# Exploring a nanobody interface with CWC27

Our target is the cyclophilin-type domain of the peptidyl-prolyl isomerase CWC27 from Mycosarcoma maydis: SSGLVDLVTSKGTISIALFPTQAPLACRNFLTLALEGFYDNLVFHRLIPNFILQTGDPSATGTGGESIYGEPFPIESHSRLKFNRRGLLGMAANQDRTNESQFFLTLDATPELTGKHTLMGKVEGKSIYTLVELVEGVELVDGDRPRYPIKLHEVRV

Our starting binder is a nanobody of 120 residues: EVQLVESGGGLVKPGGSLRLSCAASGFTFKLYEMAWFRQAPGKEREFVSAISVAGTTSYADSVKGRFTISRDNAKNSLYLQMNSLRAEDTAVYYCAAKDALSIDDSYEYWGQGTLVTVSS

Here is the predicted structure of the unmutated complex.
Amino acid sequence: SSGLVDLVTSKGTISIALFPTQAPLACRNFLTLALEGFYDNLVFHRLIPNFILQTGDPSATGTGGESIYGEPFPIESHSRLKFNRRGLLGMAANQDRTNESQFFLTLDATPELTGKHTLMGKVEGKSIYTLVELVEGVELVDGDRPRYPIKLHEVRV
Amino acid sequence: EVQLVESGGGLVKPGGSLRLSCAASGFTFKLYEMAWFRQAPGKEREFVSAISVAGTTSYADSVKGRFTISRDNAKNSLYLQMNSLRAEDTAVYYCAAKDALSIDDSYEYWGQGTLVTVSS
């Protein structure tokens, strides 16, 4: 395949082109978890307006998740990949710069994240407007959590 | 180098007010969840209040209605307005910061603390 996956959400499908050459560990982990159903029926548990929309935690607490490697794995950065626009796919990280399963989509340029977080893909084409619709007008509660669940039904490979 | 420097502590009578400040440097302040903790002598450090990147706030039950957390991203500063102070509020107050994208449950950076004493 071409490294293309679909995030099937409550507002429609967001198509992602992955960067497996630049982020091989993160992409293998992401694809494998998707194929195993790990990302089925999750919520986007965190929204920071004009910054990121985050998911990938089956507990929805913000501290959950796992990796296919049996332990957290190192971030992967590449000098040509910068968080310089909306619609980039990155991995949330532990304080020791390791990843598990949680990932985010950027909602604007976030250059502060370059070199600190794995950038593993990008939103393709007009599906960026689905991302815009997902986050439009969302009311937040403690911990920047959407008051009403925004759902990730599956990651379709 | 990351620094969090608390100020504004002091001696105050019961029922009085104090405003604590925390000046932050060495990190992108607007992308961090900020919190206040406190520790009384002989006791474990306890949560007081937190404010998220998007500005959502939370408070320990013991301080709700009396304390107000706020942040000013332009000044890289965190504040705690403490009203109706009681003897049990006597403690060293600590400023803490956690990266918004961290999946760890713990705060990464801590200040040295500022002492608040509530005594007649």

Let's look at the site. The binder's CDR3 loop sets L101 in a hydrophobic pocket formed by target F51, I52, F104, L113 and H117, then runs along the target loop from A93 to Q95. CDR1 meets target F51 and E112, while CDR2 reaches target I48 and the loop around D144.

All the structures and binding changes we discuss are computed predictions rather than measurements. Numbering is sequential along each chain and follows no antibody scheme. We compare each mutant with its parent, the best design so far.

## 1. L101→I

With L101→I in CDR3, the mutant is predicted to bind slightly more weakly. Isoleucine stays in the pocket but loses leucine's contact with target F51, perhaps because it branches closer to the backbone. Binder T56 also loses contact with target V141 and G143. We keep the parent.

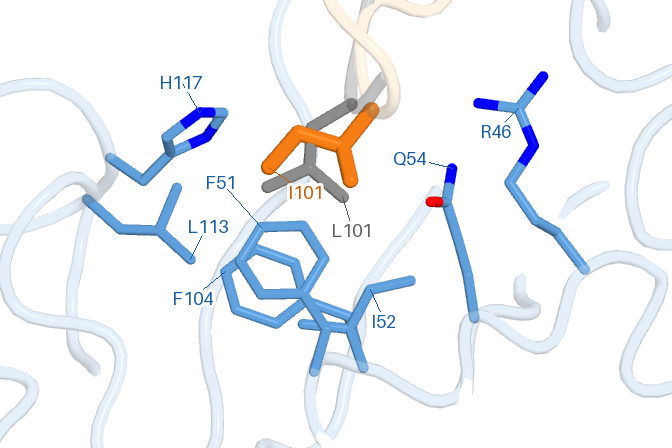
L101→I among target F51, I52, F104, L113 and H117, with the old side chain gray, the new one orange and target residues blue. Here and below, any dashes link polar atoms that lie close in one sampled model; the description keeps to bonds found in a majority of the models.

## 2. D104→S

The CDR3 substitution D104→S is expected to leave affinity about the same. Aspartate touches target N94 and Q95 and hydrogen-bonds to the Q95 backbone, whereas serine only rests against Q95. A hydrogen bond to Q95 is also lost from binder S106 and gained from binder E108, which may partly compensate. The parent stays.

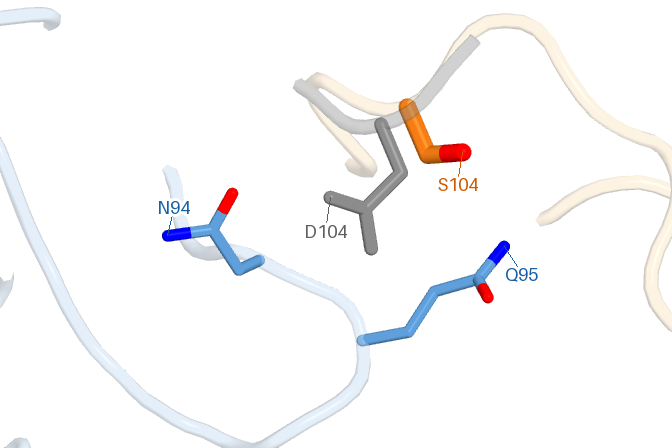
D104→S beside target N94 and Q95.

## 3. I103→T

Next door, I103→T is predicted to boost binding. Both residues pair their backbone with that of target A93, but threonine adds hydrogen bonds to the backbone of target A93 and N94. Its small hydroxyl-bearing side chain probably satisfies polar groups that isoleucine can only cover. This mutant becomes the parent.

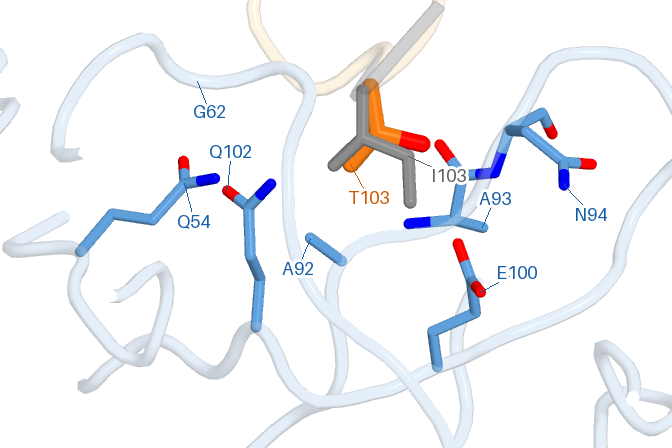
I103→T near target A92, A93, N94 and Q102.

## 4. T56→V

For T56→V in CDR2, the predicted effect is roughly neutral. Valine has much the same shape and still lies against target L140 and V141, but gives up the hydrogen bonds to target G143 and D144. A new bond from the binder's V53 backbone to D144 may offset that loss. We keep threonine.

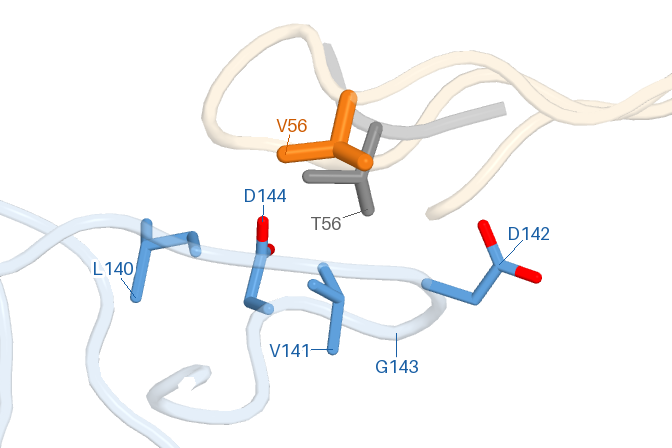
T56→V alongside target residues L140 to D144.

## 5. S52→K, T103→L and E108→Y

Together, S52→K in CDR2 and T103→L and E108→Y in CDR3 are expected to reduce affinity sharply. In the parent, S52 hydrogen-bonds to target D144, T103 bonds to target A93 and N94, and E108 only grazes target Q95. The mutant cannot be placed reliably on the target, so we cannot read its contacts or assign blame. We discard it.

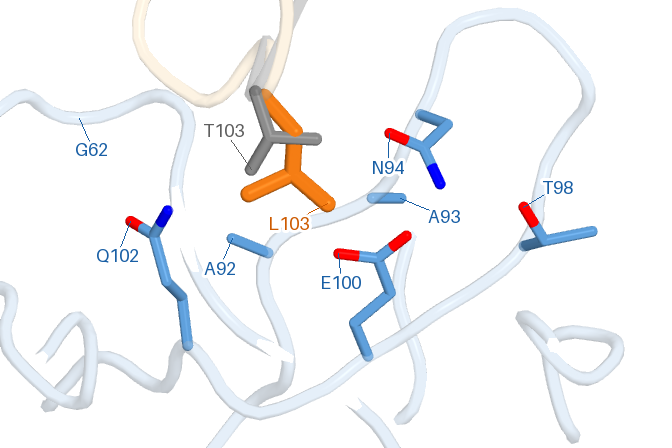
T103→L near target A92, A93, N94 and Q102.

## 6. L31→V, S52→V and A100→W

With a substitution in each CDR, L31→V, S52→V and A100→W, the nanobody is predicted to bind far more weakly. The parent's L31 touches target F51 and E112, its S52 bonds to target D144, and its A100 backbone bonds to target R46. Tryptophan might crowd the interface, but no dependable structure emerges and any of these changes could be responsible. The parent stands.

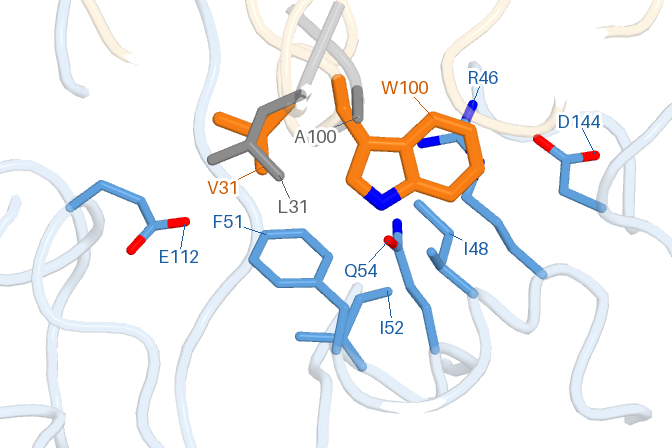
A100→W and L31→V with target R46, I48, F51 and E112.

## 7. A54→R, T56→H and D104→Q

Combining A54→R and T56→H in CDR2 with D104→Q in CDR3 has a strongly negative predicted effect. The parent's A54 and T56 hydrogen-bond to target D144, and its D104 to target Q95. Each replacement is larger and may disturb those contacts, although the mutant's position is too uncertain to tell. We carry none forward.

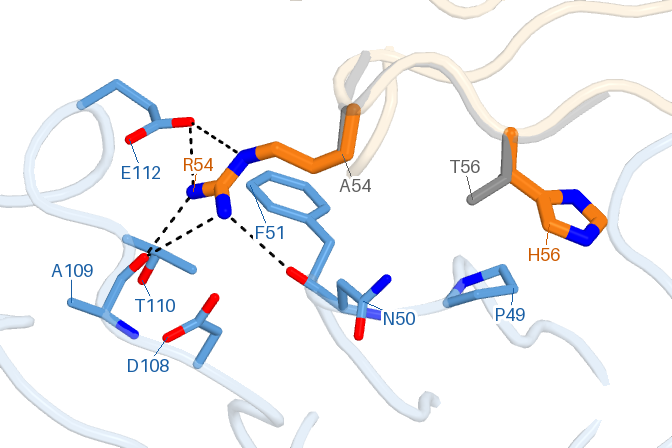
A54→R and T56→H, with the old binder overlaid on the new pose, near target P49, N50, F51 and E112.

## 8. S102→D

On its own, S102→D in CDR3 is predicted to diminish binding greatly. Serine only brushes target G62, A93 and Q95, yet with aspartate there is no convincing binding mode. The contacts don't explain so large an effect, though this spot may have little tolerance for extra bulk or charge. Serine stays.

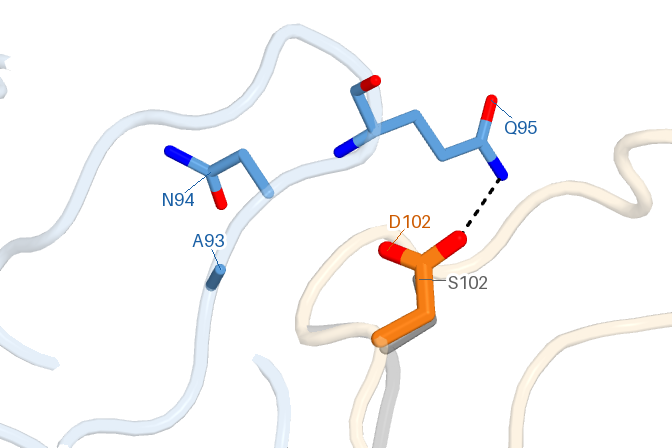
S102→D beside target A93, N94 and Q95.

## 9. L101→M

Back in the pocket, L101→M is predicted to bind about as tightly as the parent. Methionine reaches the same target residues as leucine, as we might expect of a flexible hydrophobic side chain of similar size. A salt bridge appears between binder E33 and target R46 without evident net benefit. We leave the parent unchanged.

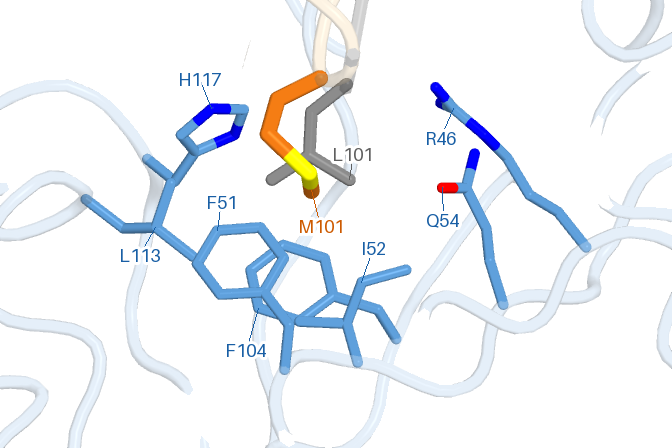
L101→M among target R46, F51, I52, F104, L113 and H117.

## 10. D99→F

Near the start of CDR3, D99→F is expected to enhance affinity. Aspartate makes no lasting contact with the target, while phenylalanine settles against target L113 and H117. The likely gain is that an aromatic ring covers the rim of the pocket and extends the hydrophobic interface. We take this mutant as our parent.

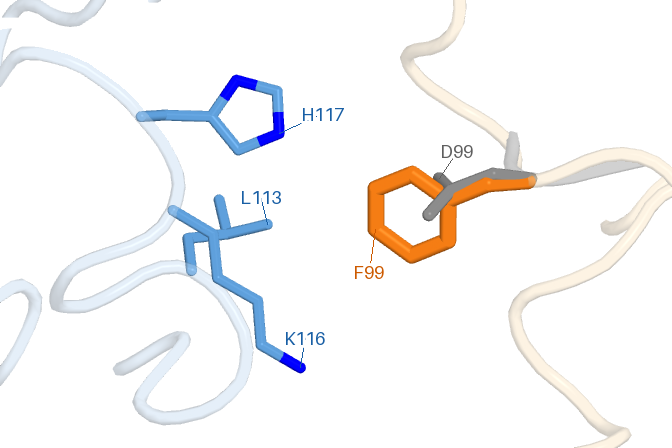
D99→F with target L113, K116 and H117.

## 11. L31→R

In CDR1, L31→R is predicted to make little difference to binding. Arginine preserves leucine's contacts with target F51 and E112 and adds a salt bridge to E112. Such a bridge can bring little profit, since both charges must give up some water to form it. The parent is retained.

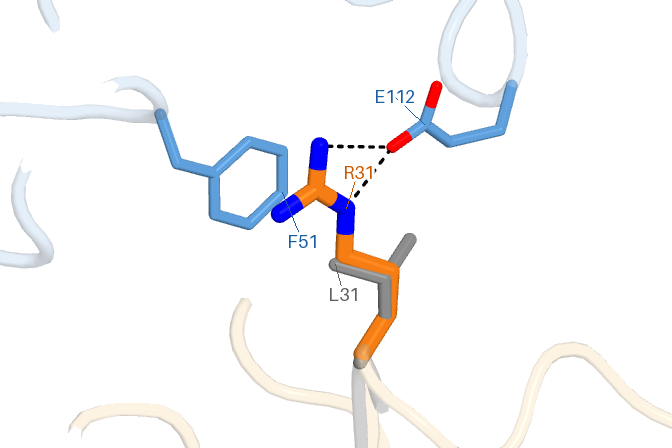
L31→R next to target F51 and E112.

## 12. T103→Y

The CDR3 mutant T103→Y is predicted to bind much more weakly. Threonine nestles against target A92, A93 and Q102 and bonds to the target's N94 backbone. We have no trustworthy pose for tyrosine, but its ring holds the hydroxyl much farther out and probably cannot reproduce that close fit. We keep threonine.

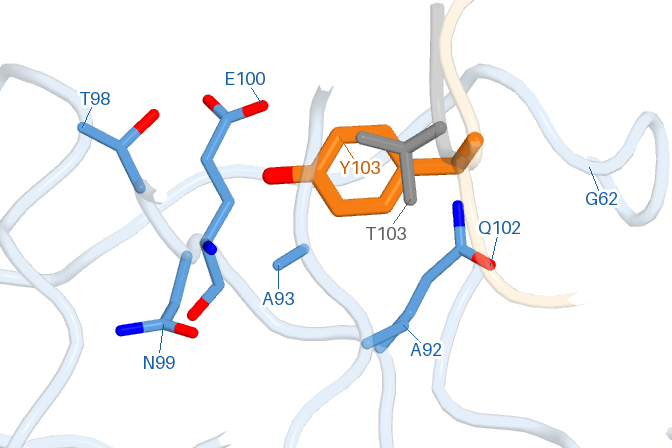
T103→Y near target A92, A93, E100 and Q102.

## 13. S102→L

For S102→L in CDR3, the predicted effect is negative. Leucine makes fuller contact with target Q95 than serine does, but binder T56 loses interactions with target L140, V141 and D144. Given the aspartate result too, a larger side chain here may shift how the nanobody sits. We stay with serine.

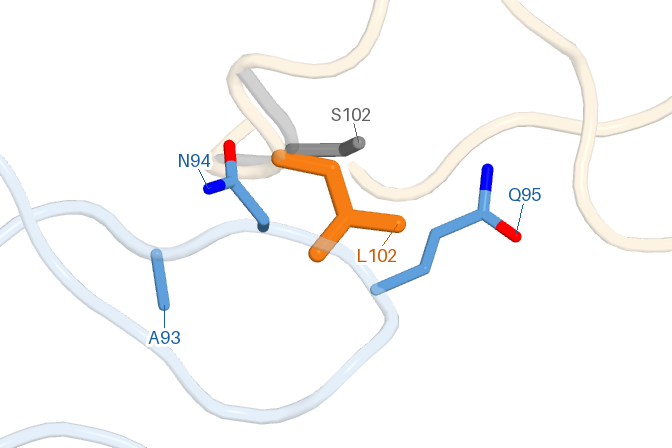
S102→L beside target A93, N94 and Q95.

## 14. V53→L, T103→I and D105→K

V53→L in CDR2, with T103→I and D105→K in CDR3, leaves expected affinity essentially unchanged. Leucine extends from target I48 to F51, and lysine touches target T63 just as aspartate does. Isoleucine trades the hydrogen bond to target N94 for broader packing. Since threonine is favored in mutant 3, the other substitutions may be making up for its loss. We keep the parent.

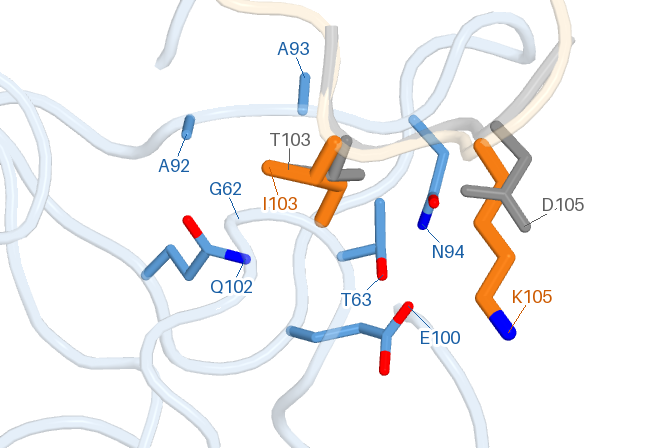
T103→I and D105→K with target T63, A93, N94 and Q102.

## 15. A100→Q

In CDR3, A100→Q is expected to reduce affinity severely. Alanine hydrogen-bonds to target R46 through its backbone, which glutamine could in principle also do, yet the mutant finds no reliable pose. A longer side chain may be hard to accommodate near target R46, I48 and F51. Alanine stays.

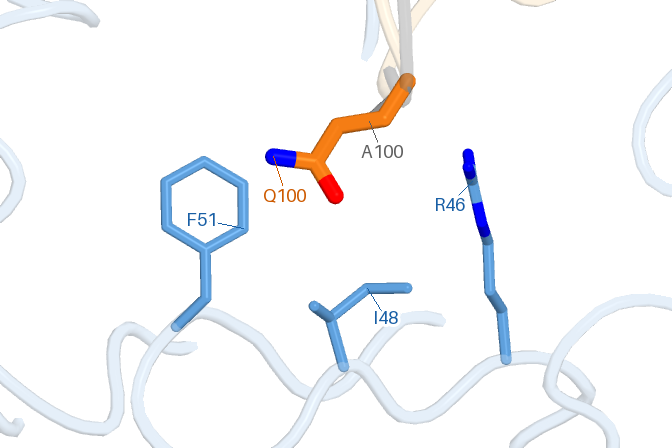
A100→Q near target R46, I48 and F51.

## 16. L31→R, A54→L and L101→I

Spread across the three CDRs, L31→R, A54→L and L101→I are predicted to boost binding greatly. Arginine again forms a salt bridge with target E112. Binder L54 rests on target P49, a nonpolar contact that replaces alanine's interactions with target D144. Binder I101 gives up target L113 but gains target F51 and a backbone hydrogen bond to target R46.

Recall that in earlier parents L31→R alone is neutral and L101→I slightly unfavorable. The substitutions may cooperate, but we have not seen A54→L alone, so this mutant cannot divide the credit. All three enter the new parent.

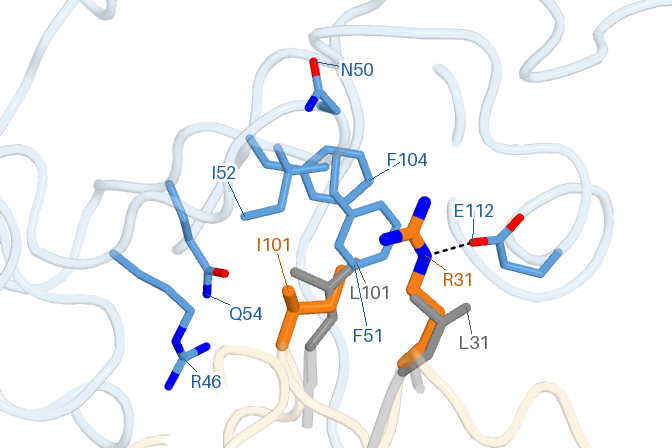
L101→I and L31→R with target R46, F51, I52, F104 and E112.

## 17. R31→T, A100→W and T103→W

With R31→T in CDR1 and A100→W and T103→W in CDR3, the mutant is predicted to bind far more weakly. Binder W100 reaches target I48 and F51, and binder W103 spreads as far as target P72 and T98. However, position 31 loses its salt bridge, and binder V53, L54 and F99 let go of target I48, P49 and L113, respectively. The large rings may gain contacts by displacing more useful ones. The parent stands.

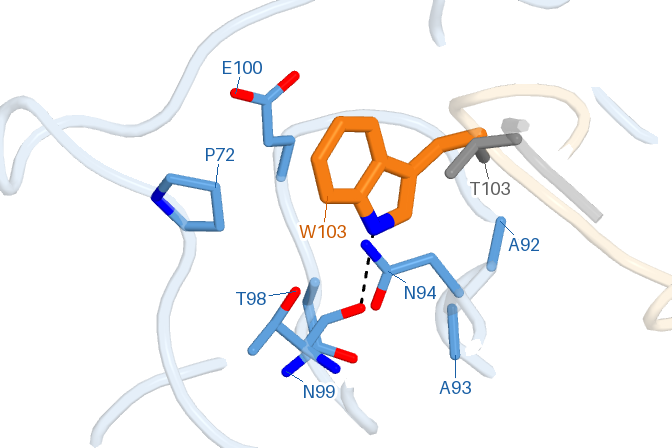
T103→W among target P72, A93, N94, T98 and E100.

## 18. I101→L

The reversion I101→L in CDR3 is predicted to diminish binding. Leucine keeps isoleucine's contacts and even adds target L113, so the pocket contacts don't explain the result, though binder T103 does lose a hydrogen bond to target A93. The preference is the reverse of that in mutant 1, suggesting that it depends on the surrounding residues. We keep isoleucine.

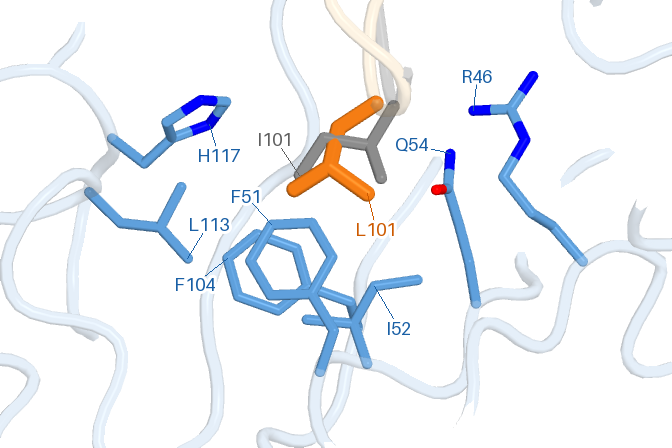
I101→L among target F51, I52, F104, L113 and H117.

## 19. F99→I, D105→T and S106→H

For F99→I, D105→T and S106→H, all in CDR3, the predicted effect is strongly negative. Binder I99 keeps target L113 but exchanges H117 for F51, and binder T105 scarcely reaches target T63. Binder H106 touches target Q95 without serine's backbone hydrogen bond, and binder D104 and E108 lose their packing against Q95. Both the altered rim contact and the looser hold on Q95 could contribute. We retain the parent.

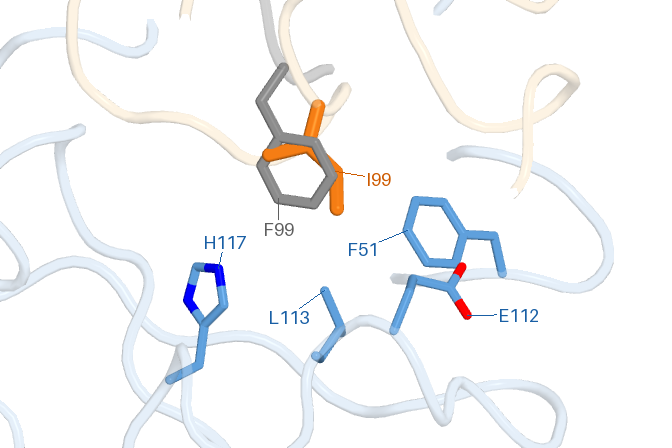
F99→I with target F51, E112, L113 and H117.

## The resulting design

The best design overall is mutant 16: EVQLVESGGGLVKPGGSLRLSCAASGFTFKRYEMAWFRQAPGKEREFVSAISVLGTTSYADSVKGRFTISRDNAKNSLYLQMNSLRAEDTAVYYCAAKFAISTDDSYEYWGQGTLVTVSS

It carries L31→R, A54→L, D99→F, L101→I and I103→T. Its interface is modelled with confidence, and it is predicted to bind far more tightly than the starting nanobody.

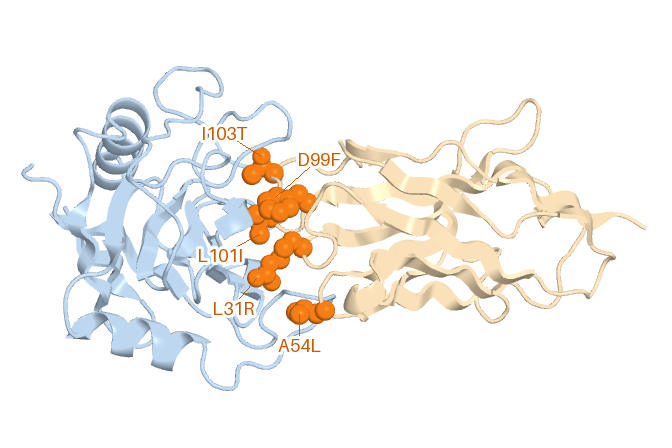
The final complex, with the target pale blue, the binder pale orange and side chains that differ from the start as orange spheres.

## What this target wants from a binder

The predictions favor an interface centered on CDR3. A hydrophobic side chain at binder position 101 fills the target pocket around F51, I52 and F104, with isoleucine preferred in the final setting. Phenylalanine at binder position 99 covers target L113 and H117. At binder position 103, compact, polar threonine bonds to the backbone of target A93 and N94, although isoleucine is tolerated in one combination.

Around this core, the favored design sets its R31 against target E112 and its nonpolar V53 and L54 against target I48 and P49. It also holds target R46 and Q95 through hydrogen bonds involving backbone atoms. Binder positions 56 and 104 appear more forgiving, accepting valine and serine, respectively.

The predictions argue against enlarging binder A100 or S102, placing a large aromatic at binder position 103, or assuming that more contacts mean a better fit. They favor hydrophobic bulk in the pocket and on its rim, with small side chains at the neighboring CDR3 positions.